User: Which surface of the Holliday junction resolvase from Hadesarchaea archaeon does this 84-residue minibinder cover?

Target sequence: MVTPKSRGTRWEYRVAYRFERWGYQWKRSGSSLGSYDLLILRDGRPRFLVSCKKTMGDRLYVPLSEVEELEREARGFGAKPLLCFGFRRTSPLVCEPGKLRKSGGESYRLERGDGEPLDEWLERREGRCRRG

Starting binder: MRRRRRTREEEEEEEELLKKQSHVVAALRIVADVIAAGSANAERLRAHLRRKLRAFERRLRRTPGAHLTRHMRRILREVRRVLA

In silico complex, binder last:
């Protein structure tokens, strides 16, 4: 249960820079107490609200209430909620809240197979011309 | 000699409360900044900002010892200006 601030902050920037490579702008929430870590924009319009998770272990747990708060805040911005997560030696993975699996308690569990690479996700949804 | 031990515990509690308040104020500012930059979703974002501001104000009224720093007050003035 150790979560060094510098490791979490570096992960947030790694995720943010991936969005930036695809032509998005971003703002960090500046709050460890909020429901999201990144606001992602395109052409001044909010597009995604991102919760960033990272572990050196094999599993991540996300409380149901955190996901509900993320979804609520995303609706407020008119943006799509996303969980961007990573494990040891992984590039950023992404999962939409609607595809999360409950772990049998008050949280969702995330493993490597529960998401897809963020770059592939973005290419499929937005990036047909980003490389040009 | 007088120690900071008794005031240190009180200082830590005050610091934690101010940190929580600062985070909420920062979240309000993010929404306000998007509105001010001319977002196409301005009406939706104003409604969202208004709801967040009202929730924050209710929490302040219900929190014993809560107070706002000068910095937080400045940000909230800008938030309210955006909502006008």
């Amino acid at each position: 249960m150790v979560t060094p601030k510098s490791r979490g902050t570096r992960w947030e920037y790694r995720v943010a820079y991936r969005f930036e490579r695809w032509g998005y702008q971003w703002k960090r929430s500046g709050s460890s107490l909020g429901s999201y870590d990144l606001l992602i924009l395109r052409d001044g319009r909010p597009r995604f609200l991102v919760s960033c998770k990272k572990t050196m272990g094999d599993r991540l747990y996300v409380p149901l209430s955190e996901v509900e708060e993320l979804e609520r805040e995303a609706r407020g911005f008119g943006a799509k909620p996303l969980l961007c997560f990573g494990f040891r030696r992984t590039s950023p993975l992404v999962c939409e809240p609607g595809k999360l699996r409950k772990s049998g308690g008050e949280s969702y569990r995330l493993e490597r197979g529960d998401g897809e690479p963020l770059d592939e996700w973005l290419e499929r949804r937005e990036g047909r011309c980003r490389r040009g | 000699m007088r120690r900071r031990r008794r005031t240190r515990e009180e200082e830590e509690e005050e610091e934690e409360l101010l940190k929580k308040q600062s985070h909420v104020v920062a979240a309000l500012r993010i929404v306000a900044d998007v509105i001010a930059a001319g977002s196409a979703n301005a009406e939706r974002l104003r409604a969202h900002l208004r709801r967040k501001l009202r929730a924050f104000e209710r929490r302040l009224r219900r929190t014993p010892g809560a107070h706002l720093t000068r910095h937080m007050r400045r940000i909230l003035r800008e938030v309210r200006r955006v909502l006008a």

Model: It covers a target helix bearing Glu73, Arg75 and Phe77, neighboring strands with Leu41, Arg45 and Pro46, and a loop with Ser29, Ser31 and Leu33. The binder uses two helices and the loop between them. Every structure and effect described here comes from computational prediction, not measurement.

User: What happens on changing binder Arg44 to Gln?

Model: Arg44, in the second helix, hydrogen bonds to the backbone of target Arg75 and lies against target Gly78. The change is strongly disfavored by the calculation, which finds no reliable placement for the binder. Glutamine can donate a hydrogen bond too, but its shorter reach may be insufficient in this sequence.

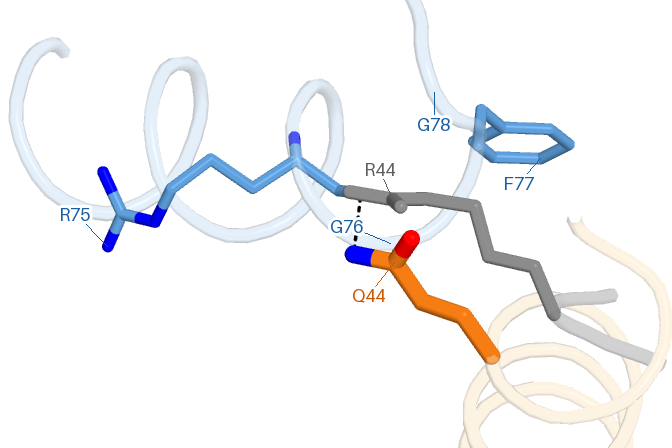
Arg44 to Gln near target Arg75 and Gly78, with the old side chain gray, the new one orange and target residues blue. Here and below, any dashes link polar atoms that lie close in one sampled model; the text counts only contacts that most of the models share.

User: And Arg44 to Asp together with Leu45 to Phe?

Model: Beside the arginine's backbone bond, binder Leu45 rests on target Phe77. Predicted binding is greatly reduced, and the complex becomes uncertain. Aspartate cannot donate that bond and phenylalanine may crowd the site, but their effects cannot be separated here.

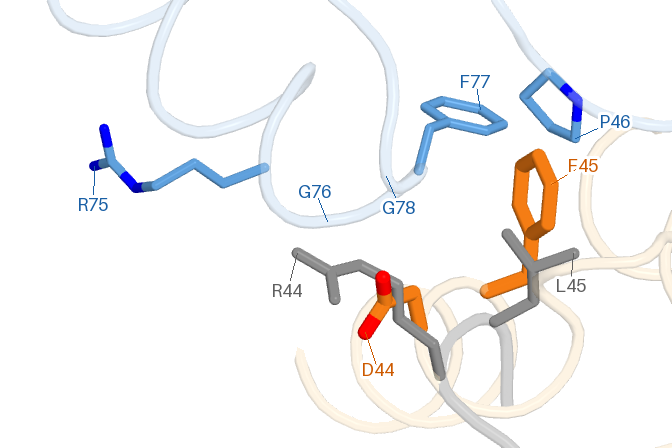
Arg44 to Asp and Leu45 to Phe, overlaid on the parent pose near target Arg75 and Phe77.

User: What about Ala40 to Gln in the binder's loop?

Model: Ala40 only grazes target Arg45. The modelled interface deteriorates sharply, leaving no dependable arrangement. A longer, neutral side chain may fit this turn poorly, though so faint an original contact explains little.

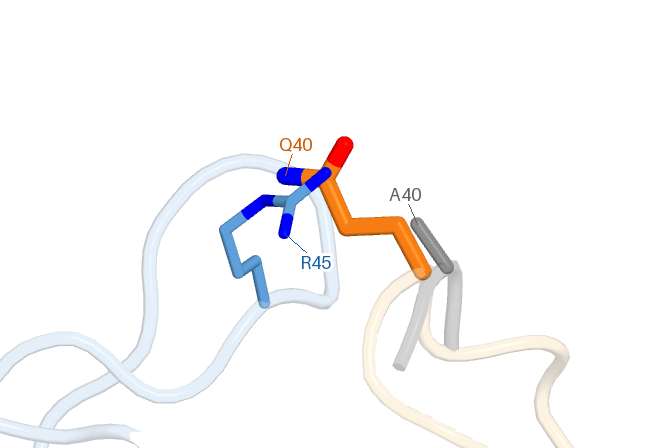
Ala40 to Gln, overlaid on the parent pose beside target Arg45.

User: How does a design with His23 to Tyr and His48 to Phe fare?

Model: His23, in the binder's first helix, lies against target Ser31 and Leu33. His48, in the second, hydrogen bonds to target Glu73 and sits on Gly76 and Phe77. The pair is heavily disfavored by the calculation, with no trustworthy binding mode. Both rings grow and phenylalanine cannot hydrogen bond, so either change could be responsible.

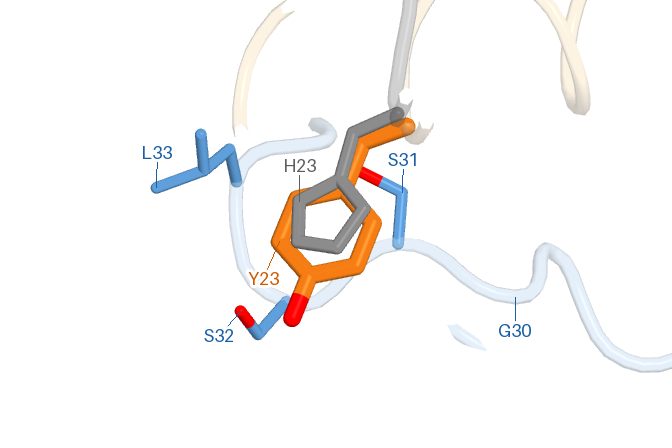
His23 to Tyr, overlaid on the parent pose near target Ser31 and Leu33.

User: What does Asn41 to Lys do?

Model: This binder loop residue hydrogen bonds to target Arg45. With lysine, predicted binding is much reduced and the binder's position is unresolved. A positive charge would plausibly repel the arginine that asparagine pairs with.

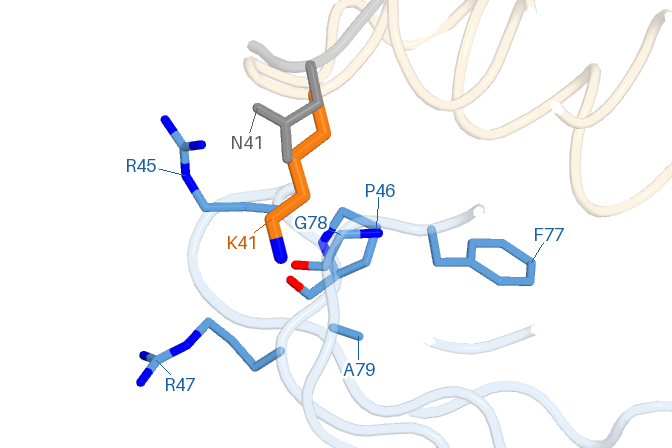
Asn41 to Lys, overlaid on the parent pose near target Arg45 and Phe77.

User: What about Ala26 to Glu with Ala40 to Asp?

Model: Both binder alanines make only glancing contact, Ala26 with target Ser29 and Ala40 with target Arg45. The modelled interface improves, and this design becomes the parent sequence. Asp40 forms a salt bridge with Arg45, Glu26 has no lasting target contact, and binder Asn41 gains a hydrogen bond to the backbone of target Phe77. Charge pairing is the likeliest reason, and would explain why neutral Gln40 gives no such benefit, but neither change is tested alone.

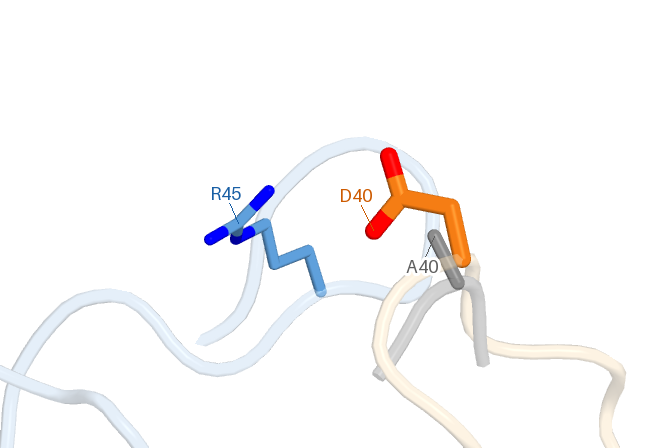
Ala40 to Asp beside target Arg45.

User: On that parent sequence, what does His48 to Phe do alone?

Model: Binder His48 still bonds to target Glu73 and covers Gly76 and Phe77. Predicted binding is greatly reduced, with no convincing complex. Phenylalanine keeps a flat ring but offers the glutamate no donor, which suggests that the polar contact matters.

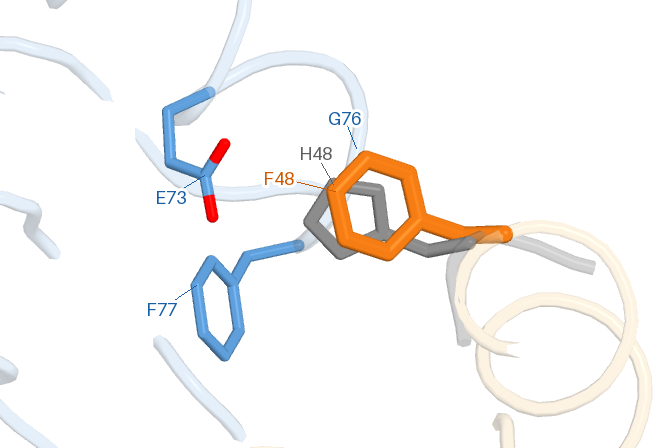
His48 to Phe, overlaid on the parent pose near target Glu73, Gly76 and Phe77.

User: And Val34 to Thr?

Model: Val34, in the binder's first helix, nestles against target Leu41 and Pro46. The calculation strongly disfavors threonine and cannot place the binder reliably. The two side chains have nearly the same shape, so the likely cost is putting a hydroxyl against a nonpolar patch.

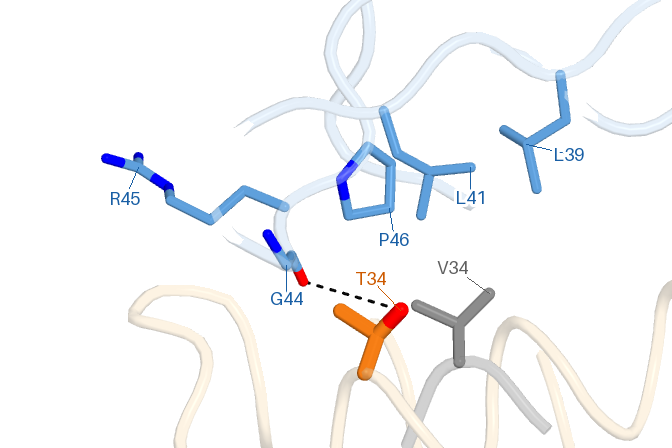
Val34 to Thr near target Leu41 and Pro46.

User: What happens with Ile30 to Leu?

Model: Binder Ile30, one turn earlier, leans on target Ser29. The modelled interface deteriorates markedly. Leu30 instead meets target Lys27, Tyr36 and Leu39, and binder Val34 also reaches Lys27. Meanwhile, binder Ser39 loses a hydrogen bond to the backbone of target Gly44, and binder Leu45 loses touch with target Pro46. The different branching may shift the binder, gaining contacts at the expense of more useful ones.

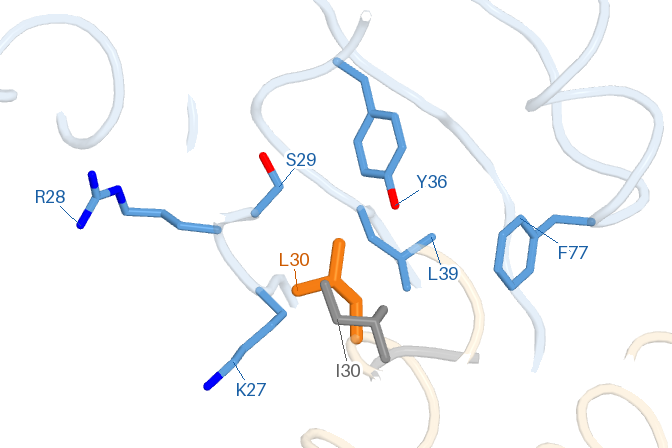
Ile30 to Leu among target Lys27, Ser29, Tyr36 and Leu39.

User: What about Leu45 to Phe by itself?

Model: In the parent sequence, binder Leu45 fits against target Pro46 and Phe77. Predicted binding is reduced by a wide margin, and no clear docking emerges. Since both side chains are hydrophobic, the ring's size and shape are the probable obstacle.

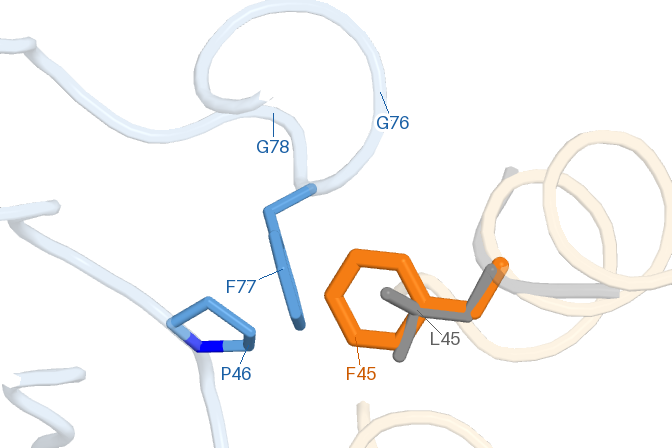
Leu45 to Phe, overlaid on the parent pose near target Pro46 and Phe77.

User: And Lys19 to Arg with His23 to Tyr?

Model: Binder Lys19 just brushes target Leu33, while His23 lies along that leucine and now hydrogen bonds to target Ser31. This design is strongly disfavored by the calculation, and its placement is uncertain. Tyrosine may be too long to keep the serine bond, although a cost from the arginine cannot be excluded.

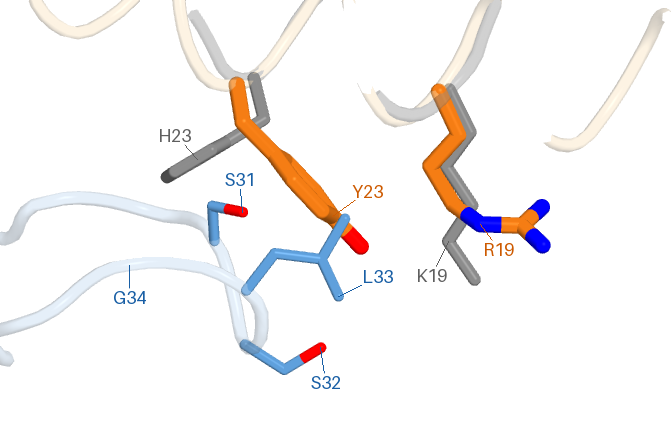
Lys19 to Arg and His23 to Tyr, overlaid on the parent pose near target Ser31 and Leu33.

User: How about Arg29 to Glu with His48 to Phe?

Model: Arg29, in the binder's first helix, has no persistent target contact, while His48 bonds to target Glu73. The modelled interface deteriorates severely, without a credible pose. His48 to Phe does this alone, so little can be learned about the charge reversal.

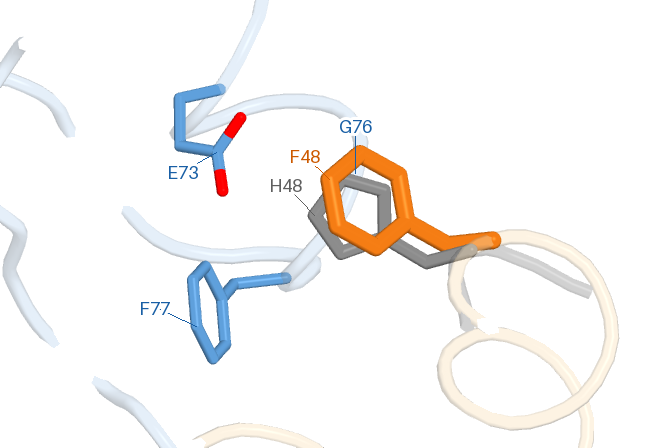
His48 to Phe, overlaid on the parent pose beside target Glu73 and Phe77.

User: What does Arg44 to Gln do now that Glu26 and Asp40 are present?

Model: Binder Arg44 again bonds to the backbone of target Arg75 and touches Gly78. This time predicted binding is improved, and the design becomes the parent sequence. Gln44 keeps the backbone bond and gives up the glycine contact. Perhaps the Asp40 salt bridge steadies the binder enough for a shorter, neutral donor to serve, with less positive charge near the target's arginines. The contacts alone do not explain the reversal, but the effect clearly depends on the surrounding sequence.

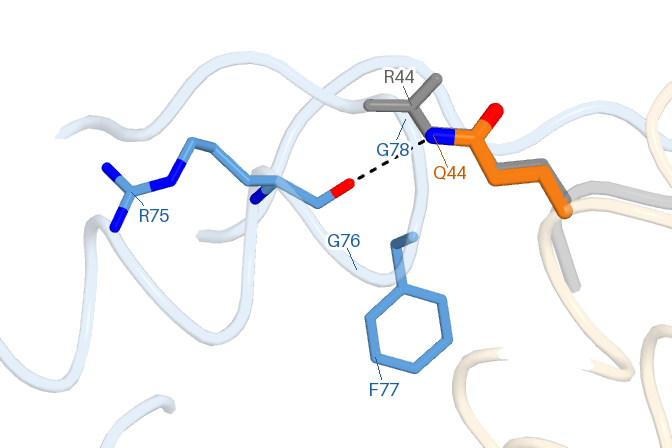
Arg44 to Gln beside target Arg75 and Gly78.

User: What about Ala27 to Gln?

Model: Ala27, in the binder's first helix, makes no consistent contact with the target. Predicted binding is essentially unchanged, so the parent sequence keeps alanine. Gln27 lies against target Tyr36 and hydrogen bonds to it, but the gain may be offset by the cost of ordering a flexible side chain and stripping away its water.

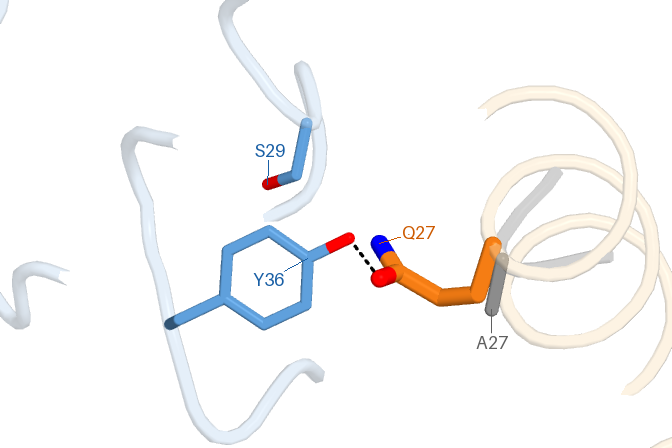
Ala27 to Gln near target Ser29 and Tyr36.

User: How do His23 to Tyr and His48 to Phe fare in this parent sequence?

Model: Binder His23 bonds to target Ser31 and touches Leu33 and Gly34, while His48 keeps its bond to target Glu73. The calculation again strongly disfavors the pair and settles on no reliable complex. Losing the Glu73 bond could be enough, leaving tyrosine's share unknown.

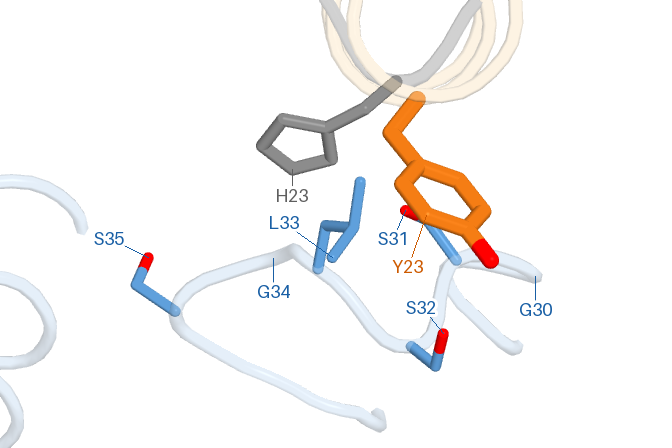
His23 to Tyr, overlaid on the parent pose near target Ser31, Leu33 and Gly34.

User: And His48 to Leu?

Model: This replaces the binder ring that bonds to target Glu73 and rests on Gly76 and Phe77. Predicted binding is sharply reduced, with the docking left in doubt. Leucine is smaller than phenylalanine but equally unable to hydrogen bond, which points to lost polarity more than excess bulk.

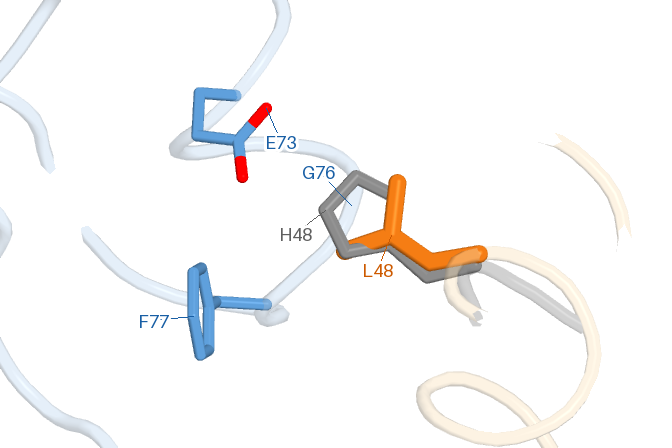
His48 to Leu, overlaid on the parent pose near target Glu73, Gly76 and Phe77.

User: What about His48 to Phe alone, with Gln44 in place?

Model: Binder His48 has the same target partners, Glu73, Gly76 and Phe77. The modelled interface deteriorates greatly and has no dependable geometry. Gln44, a turn away, apparently cannot compensate for the missing bond to the glutamate.

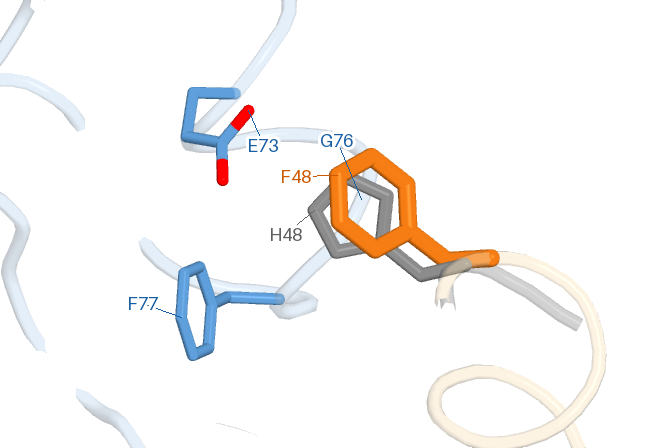
His48 to Phe, overlaid on the parent pose by target Glu73, Gly76 and Phe77.

User: What happens with Ser39 to Pro and Asp40 to Ser?

Model: In the binder's loop, Ser39 hydrogen bonds to the backbone of target Gly44, and Asp40 lies against target Arg45 in a salt bridge. The design is heavily disfavored by the calculation, with no well-defined placement. Proline cannot donate a hydrogen bond and restricts the loop, while serine lacks the negative charge. Either loss might account for the result.

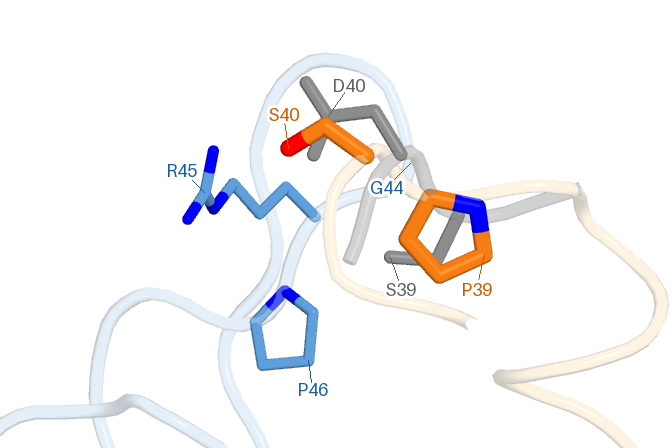
Ser39 to Pro and Asp40 to Ser, overlaid on the parent pose near target Gly44, Arg45 and Pro46.

User: Which design is best overall?

Model: It is the one carrying Ala26 to Glu, Ala40 to Asp and Arg44 to Gln. Its predicted binding is greatly improved over the start, and its interface is modelled with confidence.

Final binder: MRRRRRTREEEEEEEELLKKQSHVVEALRIVADVIAAGSDNAEQLRAHLRRKLRAFERRLRRTPGAHLTRHMRRILREVRRVLA

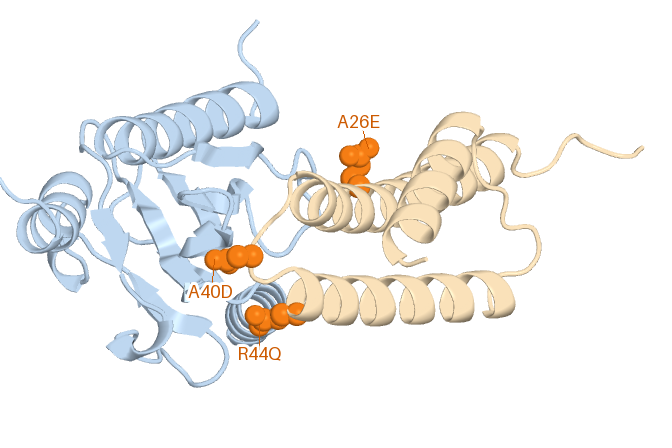
The whole final complex, with the target pale blue, the binder pale orange and side chains that differ from the start as orange spheres.

User: What does this target want from a binder?

Model: The predictions favor a closely fitted aliphatic center: binder Ile30, Val31 and Leu45 against target Phe77, and binder Val34 against target Leu41 and Pro46. Different branching at 30, a hydroxyl at 34 and an aromatic ring at 45 are all disfavored.

Around that center they favor matched polar groups. In the binder's loop, Asp40 pairs with target Arg45, while Ser39 and Asn41 bond to the target backbone; Gln at 40 and Lys at 41 fare poorly in the starting sequence. Binder position 44 suits a donor to the backbone of target Arg75, with glutamine preferred only once Glu26 and Asp40 are present. Binder His48 and Lys52 engage target Glu73, and binder His23 meets target Ser31, though positions 23 and 52 are never varied alone.

Above all, the predictions favor keeping His48 over a nonpolar replacement, and avoiding changes that add peripheral contacts while disturbing the central fit.